Fitting an antibody to the CFEM domain of PGA10

A surface that mixes exposed methionines and prolines with acidic side chains and accessible backbone poses a chemical problem: a binder must cover the greasy parts without leaving the polar groups buried and unpaired. The surface here belonged to the CFEM domain of PGA10, a GPI-anchored hemophore from Candida albicans, and the binder was an antibody Fv. All structures were computed, and every outcome came from comparing predicted interfaces rather than from measurement.

Target sequence: NAYTAYPSVAKTASINGFADKIYDQLPECAKECVKQSTSNTPCPYWDTGCLCVMPQFGGAIGDCVAKNCKGKEVDSVESLATSICSSAGVGEPYWMIPSSVSDALAKAANAA

Starting antibody: VH: EVQLVQSGAEVKKPGSSVKVSCKASGYISIFDLFSWVRQAPGQGLEWMGEIFLLGDLTYYAQKFQGRVTITADESTSTAYMELSSLRSEDTAVYYCARSTVYTRLYDYWGQGTLVTVSS VL: NFMLTQPHSVSESPGKTVTISCTRSSGSISRYDVQWYQQRPGSAPTTVIYRSNERPSGVPDRFSGSIDSSSNSASLTISGLKTEDEADYYCQSSQKFKNIYVFGGGTKLTVL

The two are predicted to dock like this:
Amino acid sequence: NAYTAYPSVAKTASINGFADKIYDQLPECAKECVKQSTSNTPCPYWDTGCLCVMPQFGGAIGDCVAKNCKGKEVDSVESLATSICSSAGVGEPYWMIPSSVSDALAKAANAA
Amino acid sequence: EVQLVQSGAEVKKPGSSVKVSCKASGYISIFDLFSWVRQAPGQGLEWMGEIFLLGDLTYYAQKFQGRVTITADESTSTAYMELSSLRSEDTAVYYCARSTVYTRLYDYWGQGTLVTVSS
Amino acid sequence: NFMLTQPHSVSESPGKTVTISCTRSSGSISRYDVQWYQQRPGSAPTTVIYRSNERPSGVPDRFSGSIDSSSNSASLTISGLKTEDEADYYCQSSQKFKNIYVFGGGTKLTVL
């Protein structure tokens, strides 16, 4: 039966609604950072706009980025986060993170 | 429809503190932000800080860091701003305003609370 | 840290068009939302423009907002000027990656 031997197509794994939309554009230093668990949020894991407004989620990503990225890499991550969160309907600053995290990101962005 | 009603005018001595309340009469949610803006007599608007109700996350202008505390009580739909170590230049009308994290539009403002700091 | 600079006053005749400028001292103004507020004497401010060029419900379409990246400024334009437009106008914008806002110094609009 020729029709019973279809090629197997792997179901593409989904990371979360934030990471999935920007993953391929991220600098290498940030790719593991966006793989944060969504289980400490009330959000469905695919819901980009919900995840963008969760300080526990965005904060964890931001802390990781501040530790592992610098200079233009940080700027790129922040630009991508802003773009996808804005597209999801979130208002400024588009990516809700604690002040301590935003300070850490600013320091990392200024690092040479 | 939301109305923001602030506490009444206060006269304070230098070195003391003031706590202004802002009660919302309509629905509020954890996605709401309450912001505080002041205006000294004859002067412009000055942003002081805000609270994001989800996680009680606060943000303060650097000028007020260490002197201002913004809190909220969801059970009474009331936000508070406390300013300590008052000086004469803190004499101003203090406004609260509400937005939601999705629009960031200050769609409701309180009527303002005059705080006068004098000896 | 940044400042938003506005003219102290502007005036124009009824029926004409006025433009109020708002120049940002550092950071590109086009990367942040700009809000415009109207304040009549003795009253709380009201929002006339948010997200740089959007009007809240109830604000007439003769109010418009724009951004000029080359001068690093935003503008509020009021066409078909009416006597009730006489008020103080403030611009507002944010600091990069922080949820911290700054008002411009304000512009007194006189309708003669």

Numbering runs sequentially along each chain and follows no antibody scheme. Antibody positions are marked heavy or light, and all other numbered residues are the target's. Each mutant was made from, and compared with, the best design so far, called the reference.

At the start, the heavy chain loops lay over Val53, Met54, Pro55 and Met96, with CDR-H3 hydrogen bonding to the backbone of Gly91 and Glu92. The light chain also engaged Glu92 and formed salt bridges with Asp75 and Asp103.

The first mutant modeled was light p.Asn99His, and it appeared to enhance binding slightly. The asparagine in CDR-L3 had rested against Pro93 alone, whereas histidine also reached Met96, so its flat ring may have covered more of this nonpolar patch. This mutant became the reference.

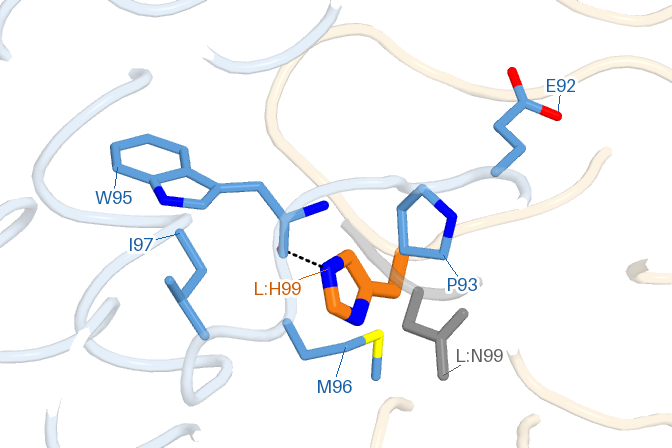
Light p.Asn99His, with the old side chain in gray, the new one in orange and target residues including Pro93 and Met96 in blue. The close-ups each come from a single predicted structure, whose polar contacts are dashed; the text follows the consensus of the predictions, so the two can differ.

For heavy p.Leu54Met, the prediction read as a slight loss in affinity. Both side chains met the target's Met54 and Pro55 from CDR-H2, but elsewhere heavy Arg104 lost its hydrogen bond to the Glu92 backbone. Methionine perhaps added flexibility without finding a new partner, and leucine stayed.

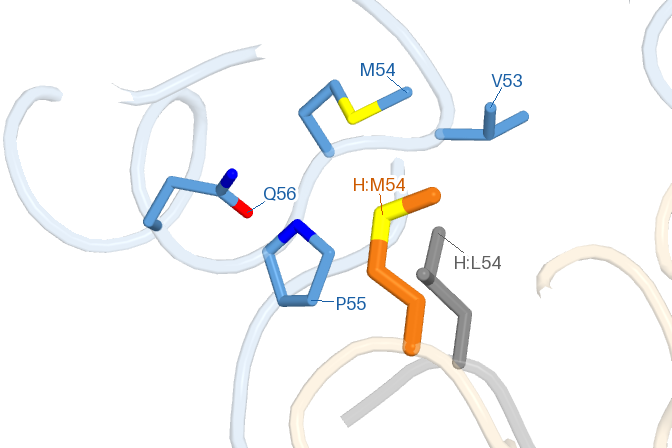
Heavy p.Leu54Met beside the target's Met54 and Pro55.

Modeling suggested that, with light p.Asp33Asn + light p.Lys98Leu, the antibody retained about the same affinity. In CDR-L1, asparagine kept the hydrogen bonds to Glu92 and Tyr94 while removing a negative charge close to Glu92. In CDR-L3, leucine reduced a salt bridge with Asp103 to simple contact. A benefit and a cost may have cancelled, or neither mattered much. The reference was unchanged.

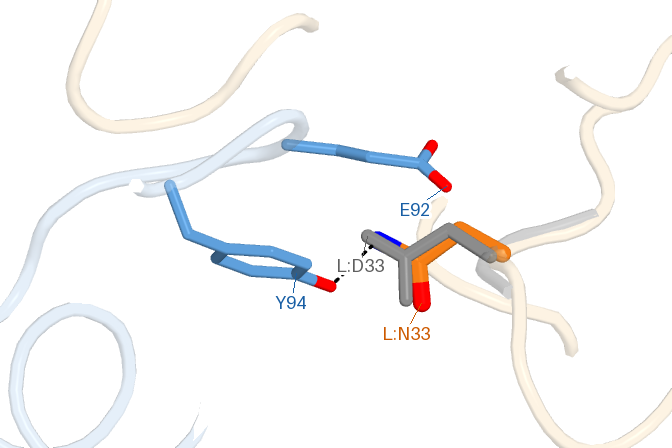
Light p.Asp33Asn with Glu92 and Tyr94.

Per the model, light p.His99Val impaired recognition of the target. Valine still touched Pro93 but no longer reached Met96, and light Asp33 lost its hydrogen bond to Tyr94. A nonpolar side chain that branches next to the backbone may have suited this loop poorly, and histidine was kept.

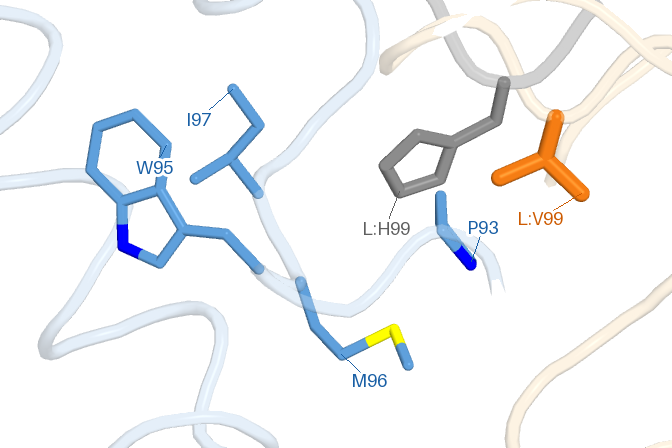
Light p.His99Val near Pro93 and Met96.

In the presence of heavy p.Tyr59His, predicted binding appeared unaffected. The smaller CDR-H2 ring gave up Met96 but preserved the contact with Ser99 and the hydrogen bond to the Ile97 backbone, which may explain why it could stand in. The reference kept its tyrosine.

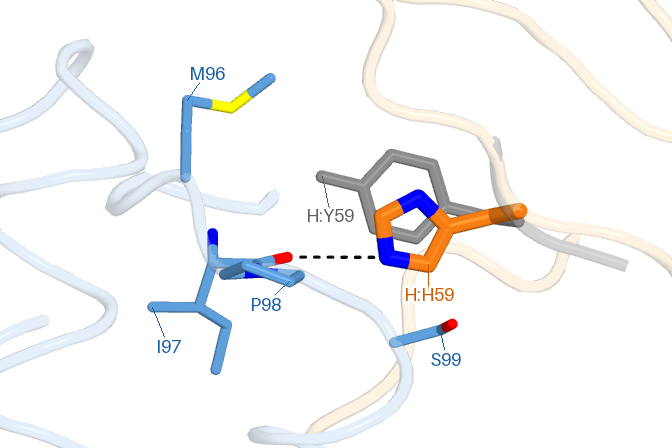
Heavy p.Tyr59His alongside Met96, Ile97 and Ser99.

What heavy p.Leu33Phe + light p.Phe97Ile produced was far tighter predicted binding. The CDR-H1 leucine had made no steady contact, whereas phenylalanine settled against Pro93 and Met96. In CDR-L3, the old ring had spanned Val74, Glu78, Leu105, Ala106 and Ala109, while isoleucine only grazed Glu78. Aromatic rings pair well with proline and methionine, and a smaller residue against the helices might have let the antibody reseat. Neither edit was tried alone, so the credit went to the pair, and both entered the reference.

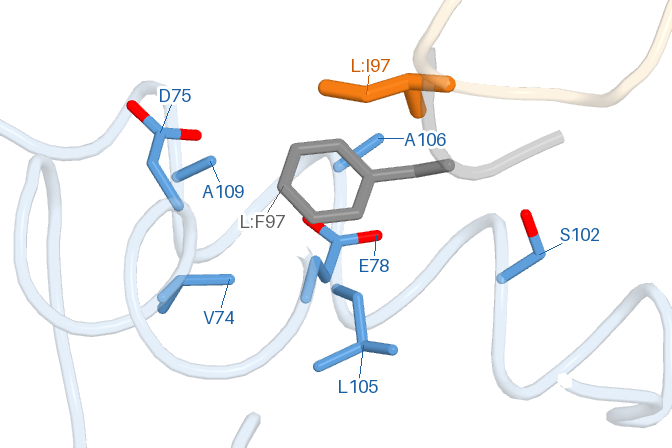
Light p.Phe97Ile facing Val74, Glu78, Leu105, Ala106 and Ala109.

Next to be modeled was light p.Lys96His, which appeared to impair binding. The CDR-L3 lysine had only brushed Asp75, while histidine lay against Thr82, Glu92 and Tyr94 and hydrogen bonded to Glu92. However, light Tyr101 lost its own bond to Glu92, and heavy Phe33 left Pro93. The new contacts may have displaced more useful ones, and the edit was dropped.

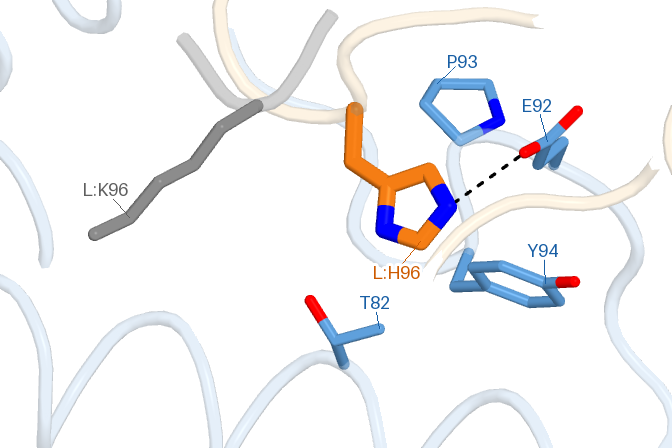
Light p.Lys96His near Thr82, Glu92 and Tyr94, with the old antibody laid onto the new pose.

The computed verdict on light p.Tyr32Arg was a gain in affinity. The CDR-L1 tyrosine had skimmed Glu92, and arginine made glancing contact with Glu78, Thr82, Glu92 and Tyr94. With so little packing, the likelier explanation was a positive charge placed near two glutamates. Arginine was carried forward.

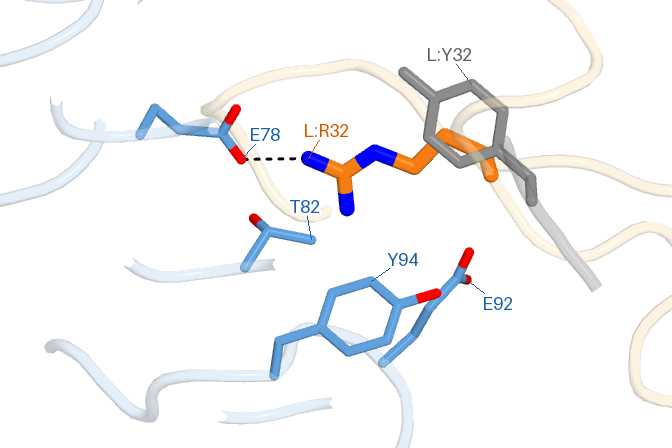
Light p.Tyr32Arg among Glu78, Thr82, Glu92 and Tyr94.

Upon light p.His99Asn, modeling suggested that the antibody held on to its affinity. This edit restored the starting residue, and both side chains touched only Pro93. Histidine no longer reached Met96 in this reference, which could explain why its earlier small advantage had faded. It nevertheless stayed in place.

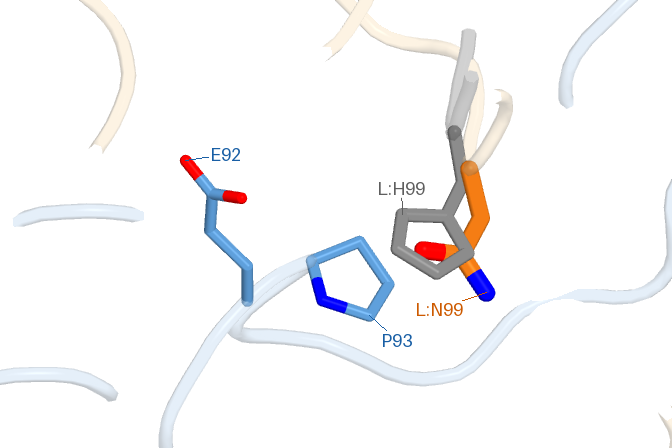
Light p.His99Asn next to Glu92 and Pro93.

According to the model, light p.His99Ile weakened recognition and was not kept. Contact with Pro93 persisted, although heavy Leu57 came away from Met96 and Pro98. Isoleucine shares valine's greasiness and early branching, so the two results together suggested that this position disfavored one or both of those traits.

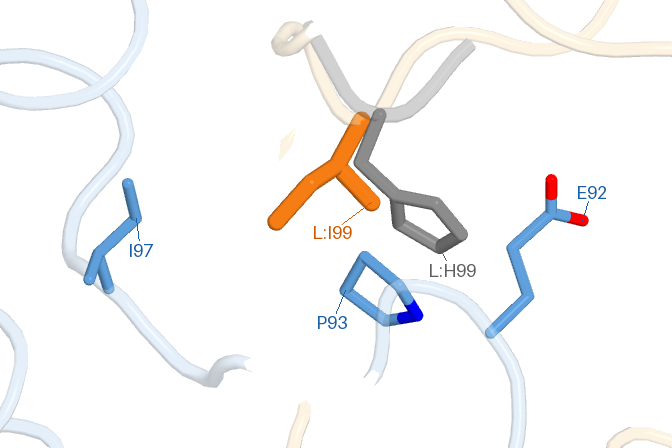
Light p.His99Ile with Glu92, Pro93 and Ile97.

With light p.Lys98His present, modeled binding appeared essentially unchanged. Lysine had formed a salt bridge with Asp103 and leaned on Ala106, while histidine found no lasting partner. That bridge therefore seemed dispensable, as charge pairs exposed to water often are. The reference retained lysine.

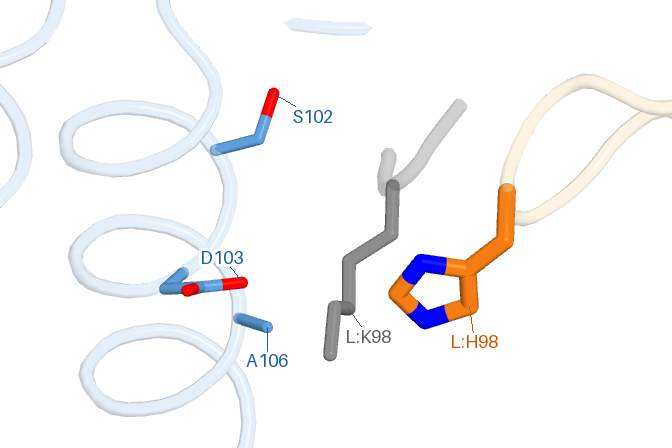
Light p.Lys98His opposite Ser102, Asp103 and Ala106.

Heavy p.Leu57Asp produced weaker predicted binding. From CDR-H2, leucine had covered Pro55, Met96, Ile97 and Pro98, but aspartate reached only the prolines. A carboxylate is costly to strip of water, and these nonpolar neighbors presumably offered little in return. Leucine remained.

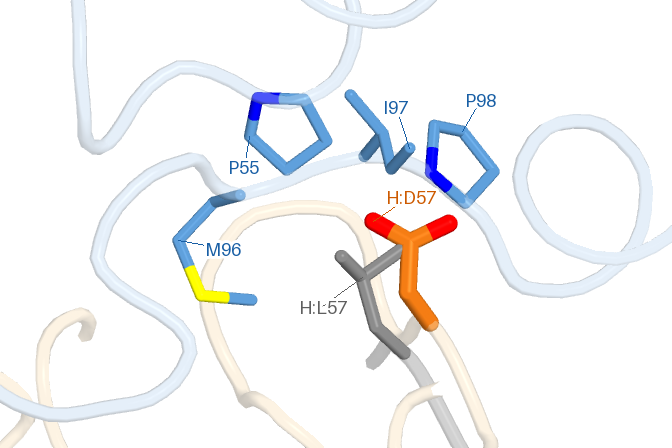
Heavy p.Leu57Asp against Pro55, Met96, Ile97 and Pro98.

When heavy p.Arg104Val was modeled, it appeared to impair binding severely. The CDR-H3 arginine had lain along Gly91 and Glu92 and hydrogen bonded to the Glu92 backbone, whereas valine made no steady contact. Reach, a hydrogen bond donor and a positive charge near an acidic residue all vanished together, and each may have mattered. Arginine was retained.

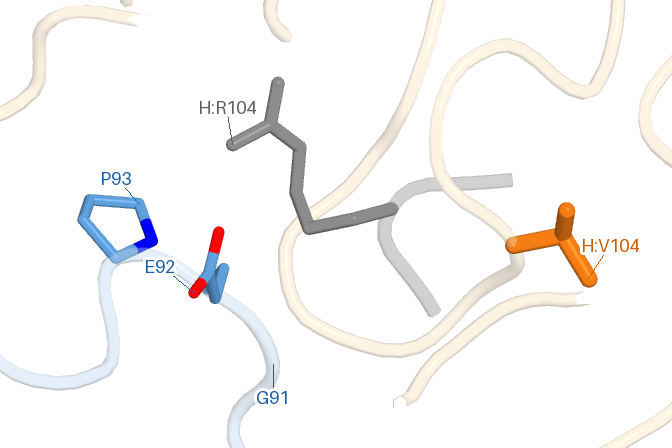
Heavy p.Arg104Val beside Gly91, Glu92 and Pro93.

The model's read on heavy p.Leu54Ile + heavy p.Leu57Ile was a probable, though uncertain, loss in affinity. Heavy Ile54 kept the same partners, Val53, Met54 and Pro55, while heavy Ile57 held Pro55 and Met96 but lost Ile97 and Pro98. Shape may thus have counted alongside hydrophobicity in CDR-H2, although neither edit could be blamed alone. Both were set aside.

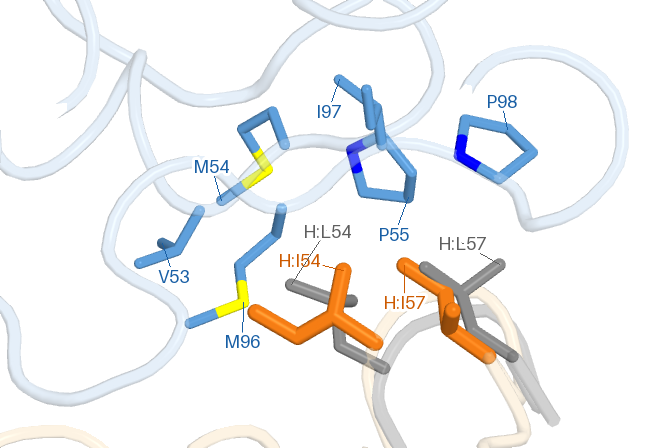
Heavy p.Leu54Ile + heavy p.Leu57Ile over the target's Met54, Pro55, Met96 and Pro98.

Modeling indicated that the antibody lost affinity upon heavy p.Phe31Trp. The larger CDR-H1 ring added Met54 to its contact with Val53, so the local contacts did not explain the result. Its bulk may have shifted the fit elsewhere, since heavy Tyr59 lost its bond to the Ile97 backbone. Phenylalanine stayed.

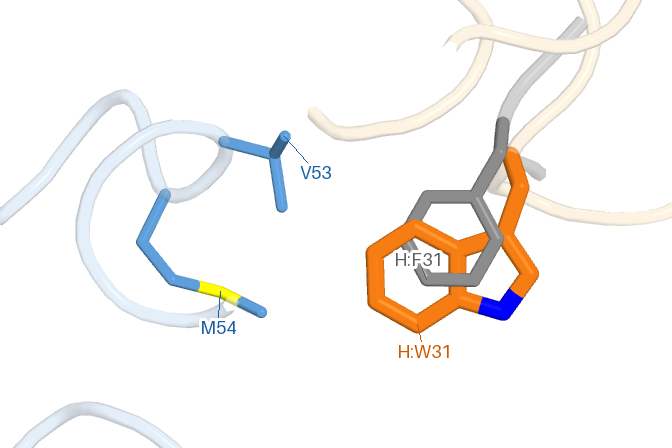
Heavy p.Phe31Trp at the target's Val53 and Met54.

By the model's account, heavy p.Tyr59Phe slightly impaired recognition. Without its hydroxyl, the ring lost the hydrogen bond to the Ile97 backbone and touched Pro93 instead. Histidine had earlier kept that bond at no evident cost, which pointed to a modest benefit from a donor here. The reference was left as it was.

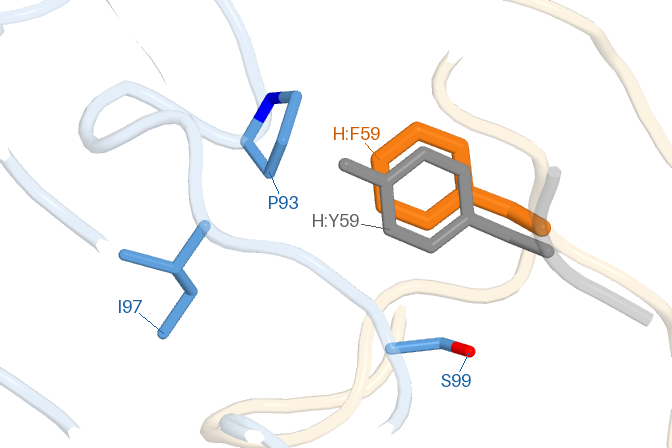
Heavy p.Tyr59Phe with Pro93, Ile97 and Ser99.

In the presence of heavy p.Phe52Tyr + light p.His99Gln, predicted binding appeared slightly enhanced. The CDR-H2 tyrosine kept Met96, added Pro55 and hydrogen bonded to the Val53 backbone, while glutamine touched Pro93 as histidine had. The new bond was a plausible contributor, but the edits were not separated. Both were carried forward.

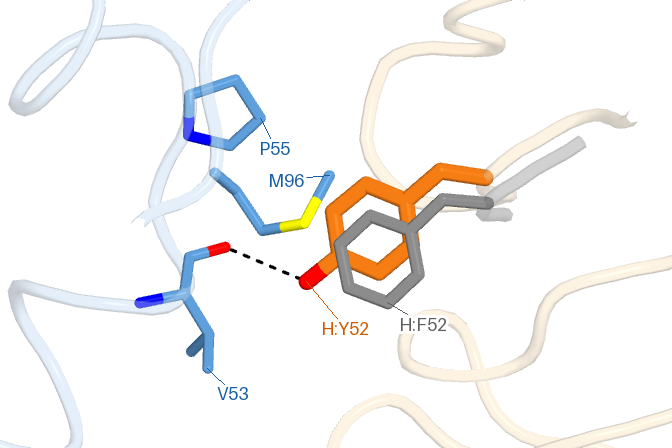
Heavy p.Phe52Tyr amid Val53, Pro55 and Met96.

That mutant was the best design overall, with a confidently modeled interface and far better predicted binding than the start. Its net edits were heavy p.Leu33Phe + heavy p.Phe52Tyr + light p.Tyr32Arg + light p.Phe97Ile + light p.Asn99Gln.

Final antibody: VH: EVQLVQSGAEVKKPGSSVKVSCKASGYISIFDFFSWVRQAPGQGLEWMGEIYLLGDLTYYAQKFQGRVTITADESTSTAYMELSSLRSEDTAVYYCARSTVYTRLYDYWGQGTLVTVSS VL: NFMLTQPHSVSESPGKTVTISCTRSSGSISRRDVQWYQQRPGSAPTTVIYRSNERPSGVPDRFSGSIDSSSNSASLTISGLKTEDEADYYCQSSQKIKQIYVFGGGTKLTVL

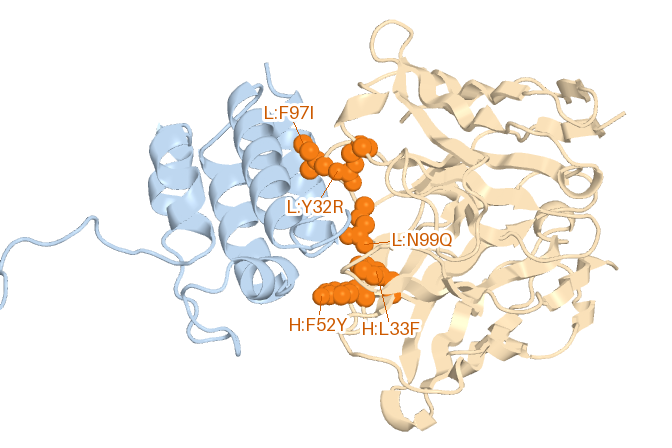
The whole final complex, with the target in pale blue, the antibody in pale orange and the side chains that differ from the start as orange spheres.

Across the patch formed by Val53, Met54, Pro55, Met96 and Pro98, the predictions favored a closely fitted hydrophobic cover: phenylalanine at heavy 31 and 33, and leucine at heavy 54 and 57, beside the unedited heavy Val101. Tyrosines at heavy 52 and 59 combined packing with hydrogen bonds to the target's backbone. The evidence for heavy Phe33 came only together with the smaller light Ile97, and that for heavy Tyr52 only together with light Gln99.

Around Glu92, the predictions favored long, positively charged side chains. Heavy Arg104 gripped the backbone there, and light Arg32 formed salt bridges with Glu78 and Glu92 in the final model. Light 99 accepted polar residues against Pro93, whereas the charge at light 98 seemed optional.

The predictions argued most strongly against trading heavy Arg104 for a short nonpolar residue. They also disfavored aspartate at heavy 57, tryptophan at heavy 31, histidine at light 96, and valine or isoleucine at light 99. On this surface, they rewarded matching shape and chemistry more reliably than simply touching more of the target.